# Nanobody substitutions against the ubiquitin-like domain of DNA-DAMAGE INDUCIBLE 1

The target was the ubiquitin-like domain of Arabidopsis thaliana DNA-DAMAGE INDUCIBLE 1: MRITVMTAGEQIITLDVDSQETVENVKALLEVESNVPIQQQQLLYNGNEMGNSDKLSALGVKDDDLLMMMVSNASS

The starting nanobody, numbered sequentially along its chain, was: QVQLVESGGGSVQAGGSLRLSCAASGTTSNIAVRGWFRQAPGKEREGVAALWLANGNIYYADSVKGRFTVSLDNAKNTVYLQMNSLKPEDTALYYCAAFLIYRYGDLPPEVKVYWGQGTQVTVSA

Predicted complex (target, then binder):
Amino acid sequence: MRITVMTAGEQIITLDVDSQETVENVKALLEVESNVPIQQQQLLYNGNEMGNSDKLSALGVKDDDLLMMMVSNASS
Amino acid sequence: QVQLVESGGGSVQAGGSLRLSCAASGTTSNIAVRGWFRQAPGKEREGVAALWLANGNIYYADSVKGRFTVSLDNAKNTVYLQMNSLKPEDTALYYCAAFLIYRYGDLPPEVKVYWGQGTQVTVSA
Repeated sequence: MRITVMTAGEQIITLDVDSQETVENVKALLEVESNVPIQQQQLLYNGNEMGNSDKLSALGVKDDDLLMMMVSNASS
Repeated sequence: QVQLVESGGGSVQAGGSLRLSCAASGTTSNIAVRGWFRQAPGKEREGVAALWLANGNIYYADSVKGRFTVSLDNAKNTVYLQMNSLKPEDTALYYCAAFLIYRYGDLPPEVKVYWGQGTQVTVSA
């Protein structure tokens, strides 16, 4: 399954992942591609936060869907 | 083809309030997301809040939940960020953004992002 992630830095990242993939593992791939640490990533699908243990298929994510990554600065 | 104009920034003491405005003009019917971002000196730009226009869902960063509120005035094509209970840590250059998402049959989605010039918010102790 191919998904597209847009970031606050206007970076567009395309990933090829299994539909049973967890959000946590998607964040790990995005850390490599974007240099944004996993702890600072908030992934959104249609404005809803995606939980780390959620599977992409359970959230209704389909082929060529768009996710949004928001970056939050950790306190301290 | 979207132009964004921010206003409402300024200086305020801790505990104060400010309301930022972001007026959009141009070809605004394709805007999917209206967002607020900020960047403090020495830090990465971070997401503050975003409004999904199709379903009305609003994201807030944990650091601003309960203090900041996004609203939309459709007649003026203007998004507001009401900032209450301001803290010195909220000091930053605040940007509004508009995300346009285009889908073309079986092709991957195309995204265009338009930014305002930024408005400074300074919160003193």

Every structure and binding outcome here was predicted by computer, and none was measured.

## Tyrosine in place of Trp52, arginine in place of Leu107, lysine in place of Pro109, threonine in place of Val113

This candidate was predicted to bind more tightly than the starting design and became the parent. In CDR2, the smaller Tyr52 kept the target's Leu44, Asn46 and Gly47 but let go of Met68. In CDR3, Arg107 formed a salt bridge with target Asp64, despite the like-charged Arg2 nearby, and Thr113 added a backbone hydrogen bond to target Glu10. Lys109 gave up packing on target Thr4. The new polar contacts may have helped, but we could not separate their effects.

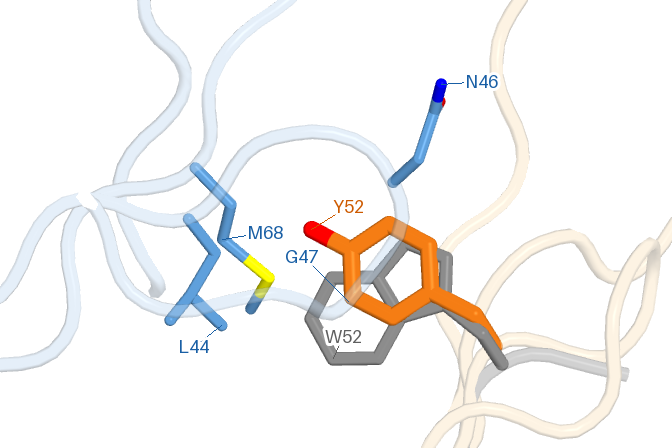
Tyrosine (orange) in place of Trp52 (gray), with target Leu44, Asn46, Gly47 and Met68 (blue). Only one of the repeated predictions is pictured each time, with dashes for its possible hydrogen bonds; the description keeps to bonds found in a majority of the models.

## Proline in place of Leu53, valine in place of Ile101

The pair ranked higher and was carried forward. Position 53 had no lasting target contact either way, and Val101 rested on target Leu66 as isoleucine had. Elsewhere, the binder's Val33 gained target Met68 while Tyr52 lost target Leu44. These contacts offered no clear explanation.

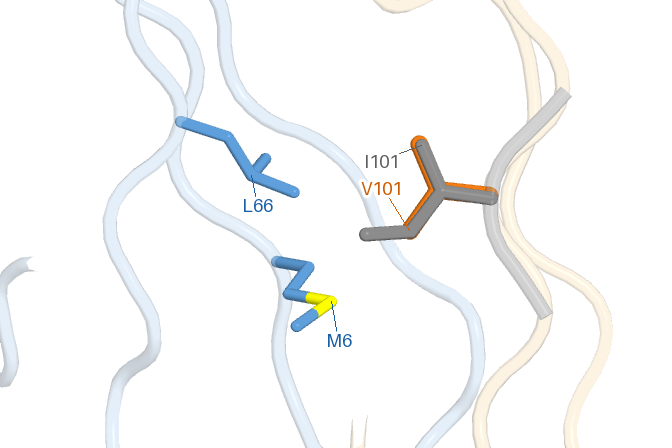
Valine in place of Ile101, with target Met6 and Leu66.

## Arginine in place of Tyr59, leucine in place of Arg107, glutamate in place of Pro108, alanine in place of Val111

Predicted binding was much weaker, with no reliable placement on the target, so the parent stayed. Its Tyr59, in CDR2, had covered target Gln42, Leu44, Glu49 and Met70, while Pro108 lay on target Thr4 and Leu66, and Val111 on Met6 and Ile12. Charged or smaller side chains probably suited those largely nonpolar contacts poorly.

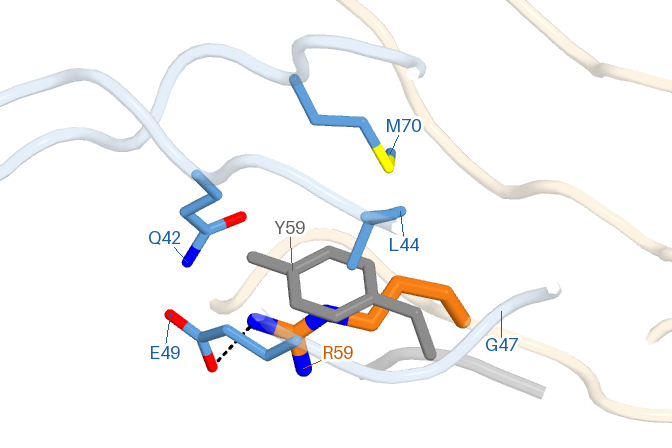
Arginine in place of Tyr59, with target Gln42, Leu44, Gly47, Glu49 and Met70.

## Leucine in place of Phe99, glycine in place of Asp106

These CDR3 substitutions were predicted to be advantageous, giving us a new parent. Leu99 retained target Ala8 and Met68 and added Met6, perhaps fitting between the methionines better than a rigid ring. Asp106 had only grazed target Asp64, so glycine may have relieved some repulsion. The binder's Lys112 also gained a salt bridge to target Glu10, and Ala50 reached target Met70.

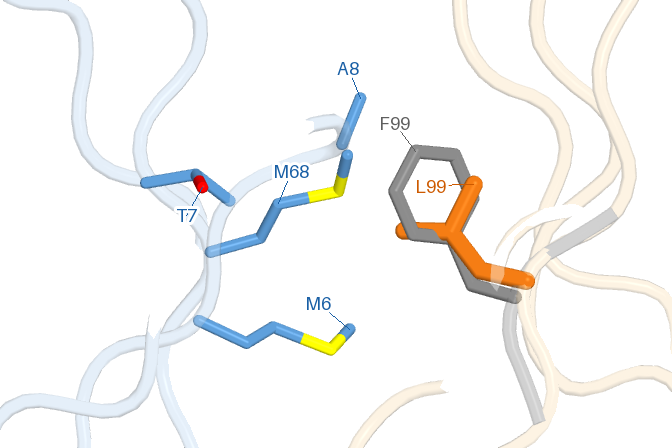
Leucine in place of Phe99, with target Met6, Thr7, Ala8 and Met68.

## Leucine in place of Tyr52, histidine in place of Thr113

The candidate ranked far lower, could not be placed with confidence, and was discarded. Tyr52 had lain against the target's Asn46–Gly47 loop, while Thr113 had hydrogen bonded to target Ala8 and Glu10. Losing the flat ring or crowding those bonds could have been responsible.

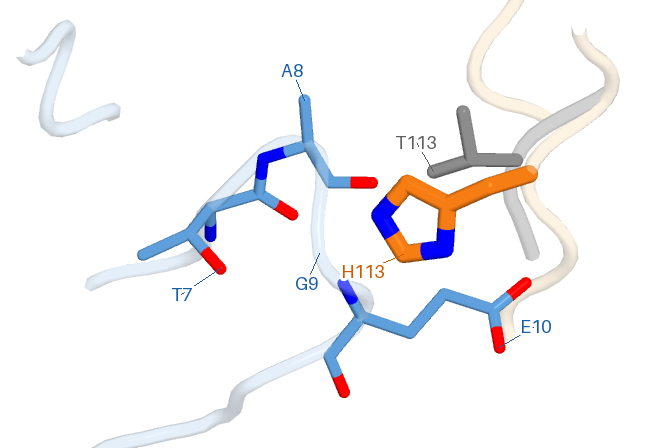
Histidine in place of Thr113, overlaid on the parent's pose, with target Thr7, Ala8, Gly9 and Glu10.

## Serine in place of Tyr52, phenylalanine in place of Asn55

This pair was predicted to be very damaging, and its position on the target was uncertain. Notice that both sites faced the same target loop. Serine offered little surface to lay against it, and phenylalanine's side chain could not reproduce Asn55's hydrogen bond to the backbone of target Asn46.

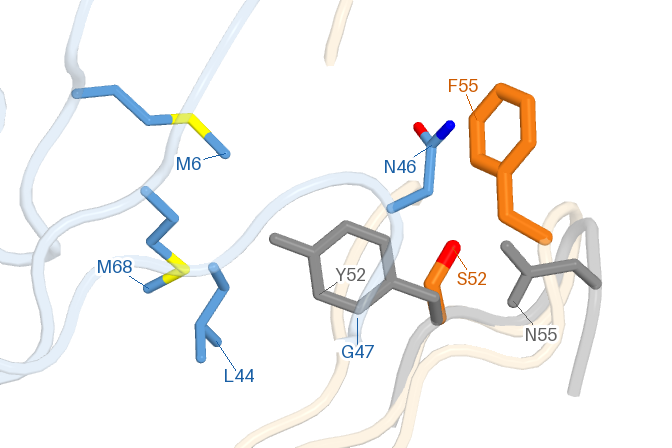
Serine in place of Tyr52 and phenylalanine in place of Asn55, overlaid on the parent's pose, with target Met6, Leu44, Asn46, Gly47 and Met68.

## Aspartate in place of Asn55, phenylalanine in place of Leu99, serine in place of Val101, threonine in place of Val111

Together these were predicted to weaken binding greatly. Asp55, lacking the amide donor, lost the hydrogen bond to target Asn46. Phe99 lost target Ala8, Ser101 only brushed target Leu66, and Thr111 kept target Met6 but lost Glu10 and Ile12. Hydroxyl groups were probably poor partners for this hydrophobic sheet.

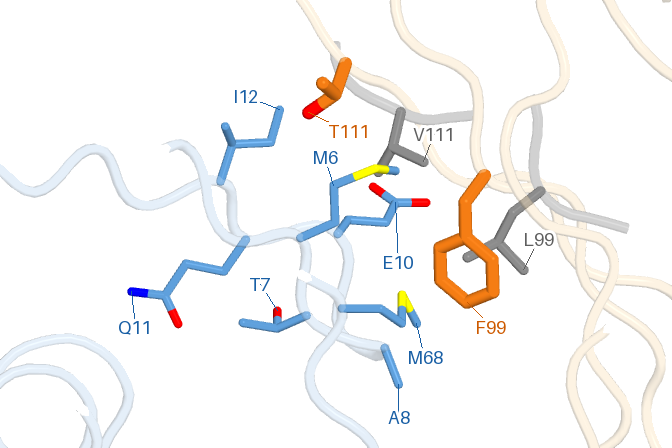
Phenylalanine in place of Leu99 and threonine in place of Val111, with target Met6, Thr7, Ala8, Glu10, Gln11, Ile12 and Met68.

## Glutamine in place of Tyr59, isoleucine in place of Val101

Here the ranking fell sharply, and no dependable binding arrangement emerged. Isoleucine had served at 101 in earlier parents, so suspicion fell mainly on glutamine, which lacked a broad ring to cover target Leu44 and Met70.

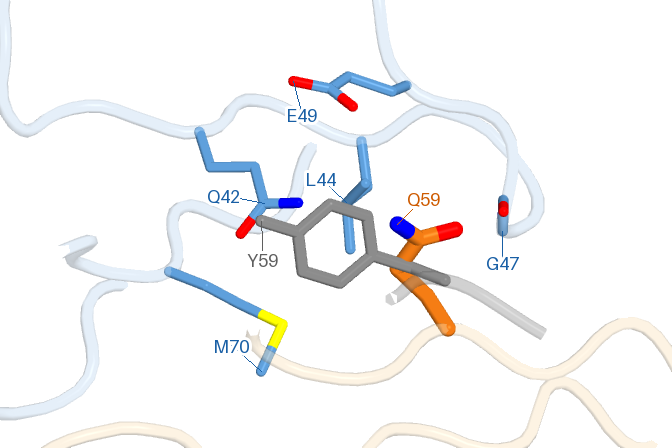
Glutamine in place of Tyr59, with target Gln42, Leu44, Gly47, Glu49 and Met70.

## Leucine in place of Tyr52, alanine in place of Thr113

This candidate was predicted to bind much more weakly and could not be confidently docked. Alanine was too small to crowd target Ala8 and Glu10, but it removed threonine's hydroxyl. Since Leu52 accompanied both replacements of Thr113, it remained a possible common cause.

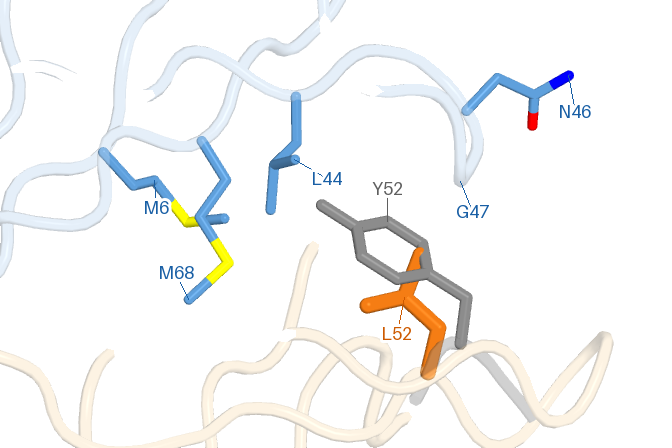
Leucine in place of Tyr52, with target Met6, Leu44, Asn46, Gly47 and Met68.

## Arginine in place of Tyr59, arginine in place of Lys112

The two arginines ranked far below the parent, and the binder shifted. Arg59 touched target Leu44 and hydrogen bonded to Gly47's backbone, but abandoned Gln42, Glu49 and Met70. Arg112 kept the positive charge yet lost the salt bridge to target Glu10. The framework suffered too, with Phe37 leaving target Ala8 and Met70.

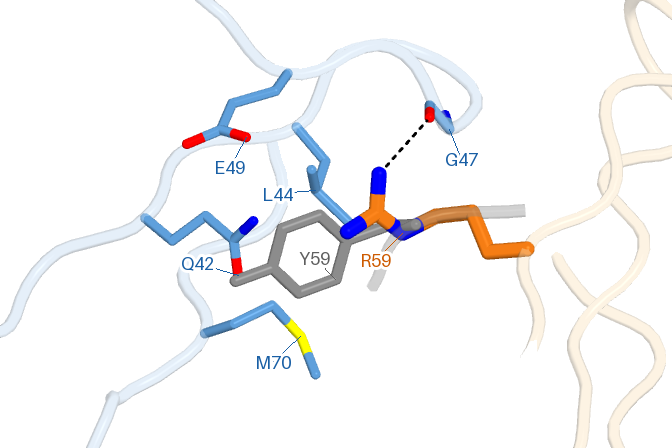
Arginine in place of Tyr59, with target Gln42, Leu44, Gly47, Glu49 and Met70.

## Leucine in place of Ile58, valine in place of Tyr59, alanine in place of Pro108, phenylalanine in place of Glu110

This set was predicted to be severely damaging, leaving the binder's placement unresolved. Ile58 and Glu110 had been at the margins of the interface. The likelier causes were valine's short reach across target Leu44 and Met70 and the loss of proline's ring against target Thr4 and Leu66.

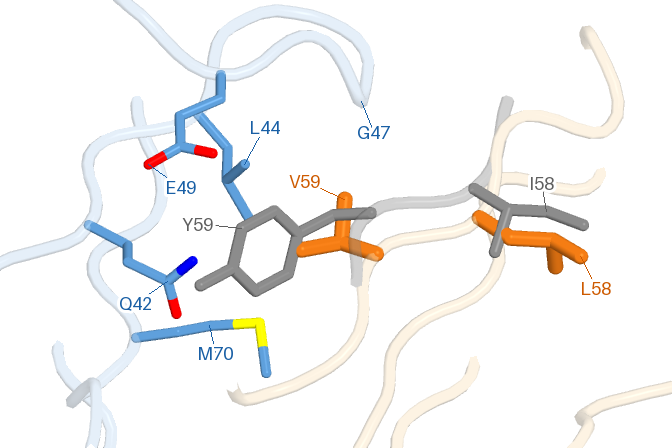
Valine in place of Tyr59 and leucine in place of Ile58, with target Gln42, Leu44, Gly47, Glu49 and Met70.

## Histidine in place of Tyr59, tyrosine in place of Leu99, proline in place of Val101, lysine in place of Pro108

Much weaker binding was predicted. His59 actually preserved tyrosine's partners, now hydrogen bonding to target Gln42, so the trouble may have lain in CDR3. There, Tyr99 traded packing on target Ala8 for a hydrogen bond to Thr7's backbone, Pro101 lost target Met6, and Lys108 made no sustained contact.

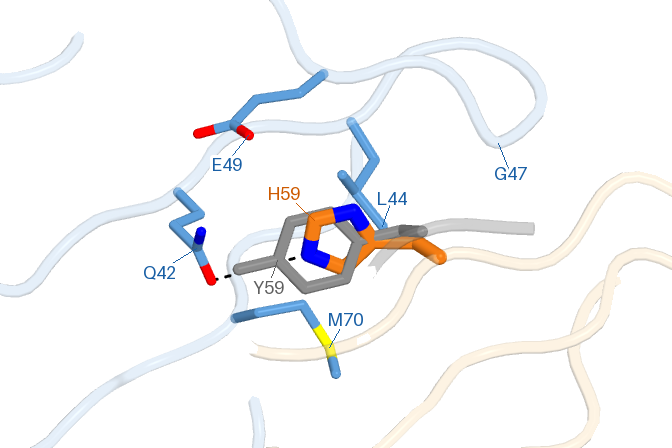
Histidine in place of Tyr59, with target Gln42, Leu44, Gly47, Glu49 and Met70.

## Tryptophan in place of Tyr52, arginine in place of Tyr59, phenylalanine in place of Arg107, aspartate in place of Glu110

The candidate ranked much lower and yielded no trustworthy complex. Trp52 had been accommodated in the starting design. More plausible causes were the loss of Tyr59's ring and of the charge with which Arg107 paired with target Asp64.

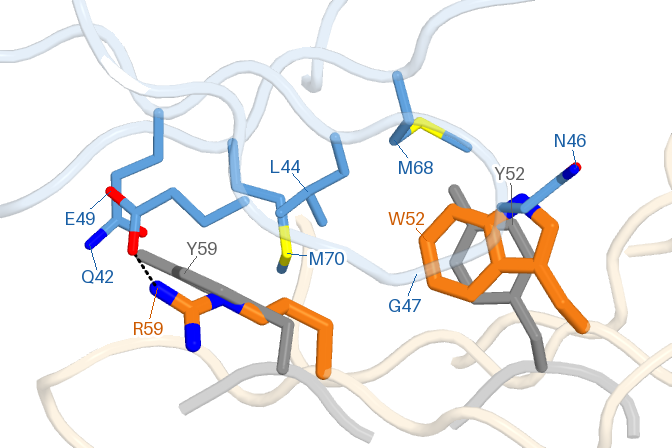
Arginine in place of Tyr59 and tryptophan in place of Tyr52, with target Gln42, Leu44, Asn46, Gly47, Glu49, Met68 and Met70.

## Threonine in place of Ile58, phenylalanine in place of Leu99

These were predicted to weaken binding considerably. Position 58 skimmed target Gly47 both before and after, but Phe99 lost target Met6. Ala50's contact with target Met70 and Lys112's salt bridge also vanished, both having arrived alongside Leu99. That pointed toward leucine as the better fit, though Thr58 may have contributed.

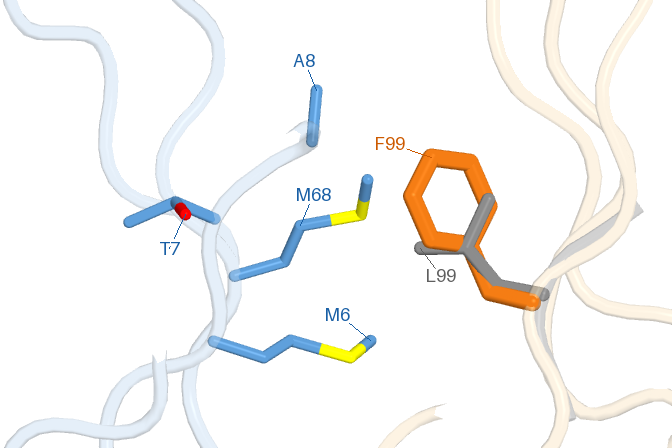
Phenylalanine in place of Leu99, with target Met6, Thr7, Ala8 and Met68.

## Serine in place of Val33, leucine in place of Tyr52

Predicted binding dropped steeply, with no convincing placement. Val33, in CDR1, had given target Met68 a nonpolar partner that serine would poorly imitate. Leu52 had now fared badly even with Thr113 intact, although it was never tested alone.

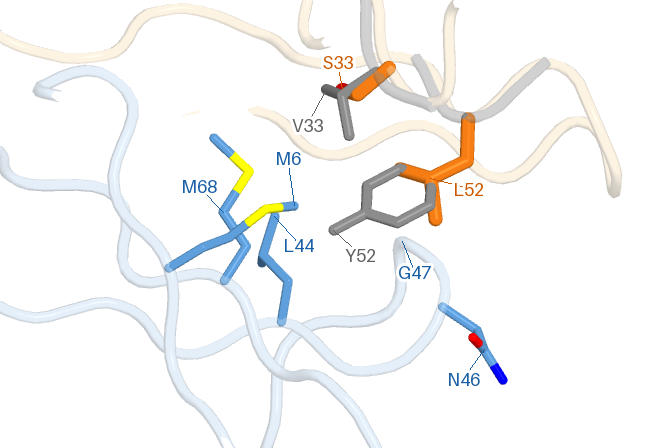
Leucine in place of Tyr52 and serine in place of Val33, overlaid on the parent's pose, with target Met6, Leu44, Asn46, Gly47 and Met68.

## Arginine in place of Tyr52, glycine in place of Arg107

The pair ranked far lower, and the binder's orientation was uncertain. A flexible, charged side chain replaced the ring against target Asn46 and Gly47, while glycine could form no salt bridge with target Asp64. Either loss might have mattered.

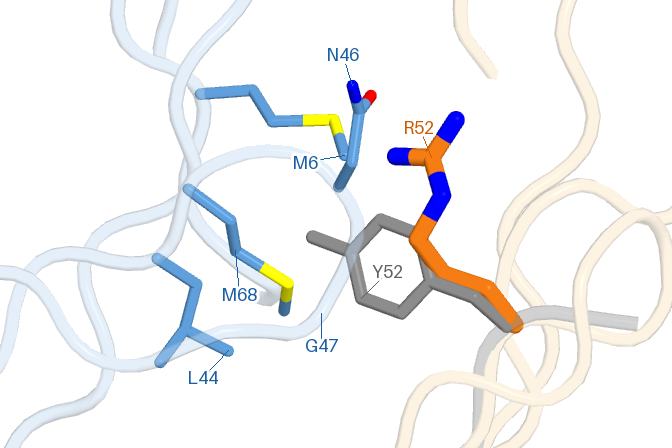
Arginine in place of Tyr52, overlaid on the parent's pose, with target Met6, Leu44, Asn46, Gly47 and Met68.

## Phenylalanine in place of Ala50, tyrosine in place of Val111, arginine in place of Lys112, phenylalanine in place of Thr113

This candidate was predicted to bind far more weakly, in a shifted pose. The rings did find partners: Phe50 added target Met68, and Tyr111 moved to target Thr4 and Leu66. But Phe113 lost threonine's hydrogen bonds, Arg112 lost target Glu10, and framework Glu44 lost its backbone bond to target Asn73. The added bulk probably displaced the binder.

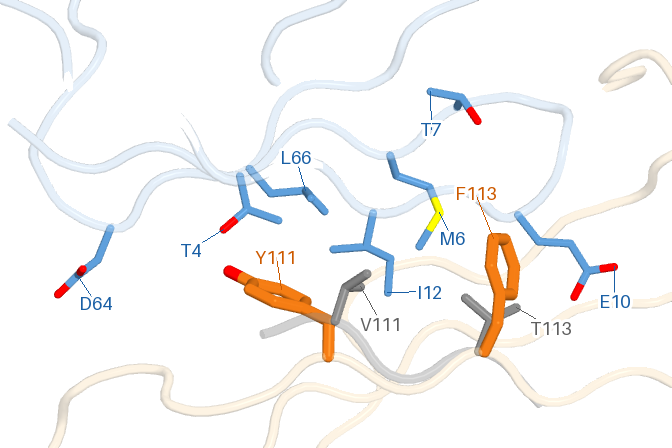
Tyrosine in place of Val111 and phenylalanine in place of Thr113, the parent overlaid on the new pose, with target Thr4, Met6, Thr7, Glu10, Ile12, Asp64 and Leu66.

## The resulting design and what the target asked for

The best design was the fourth candidate, which ranked far above the start and had a confidently predicted interface. It carried Tyr52, Pro53, Leu99, Val101, Gly106, Arg107, Lys109 and Thr113: QVQLVESGGGSVQAGGSLRLSCAASGTTSNIAVRGWFRQAPGKEREGVAALYPANGNIYYADSVKGRFTVSLDNAKNTVYLQMNSLKPEDTALYYCAALLVYRYGGRPKEVKTYWGQGTQVTVSA

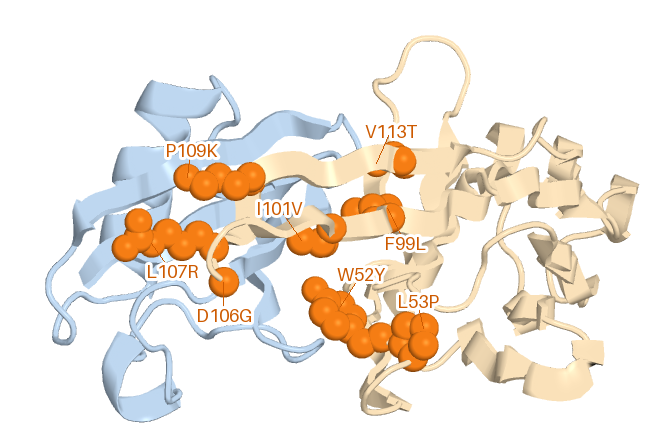
The final complex, with the target pale blue, the binder pale orange and the changed side chains as orange spheres.

Substitutions always came in groups, so these preferences were inferred. Over the target's hydrophobic sheet, including Met6, Ile12, Leu66 and Met68, the predictions favored modest nonpolar binder residues: Val33, Leu99, Val101, Pro108 and Val111. In CDR2 they favored tyrosine at 52 against target Asn46 and Gly47, tyrosine at 59 over target Leu44 and Met70, and hydrogen bond donors such as Asn55 and Asn57 facing the backbone of target Asn46.

At the rim, they favored binder Arg107 opposite target Asp64, with Lys112 and Thr113 at target Glu10. The framework held on through Phe37 against target Ala8 and Met70, and through backbone bonds to target Val71 and Asn73. The predictions argued against replacing either tyrosine, putting polar side chains on the hydrophobic sheet, or adding bulky rings where compact residues already fitted.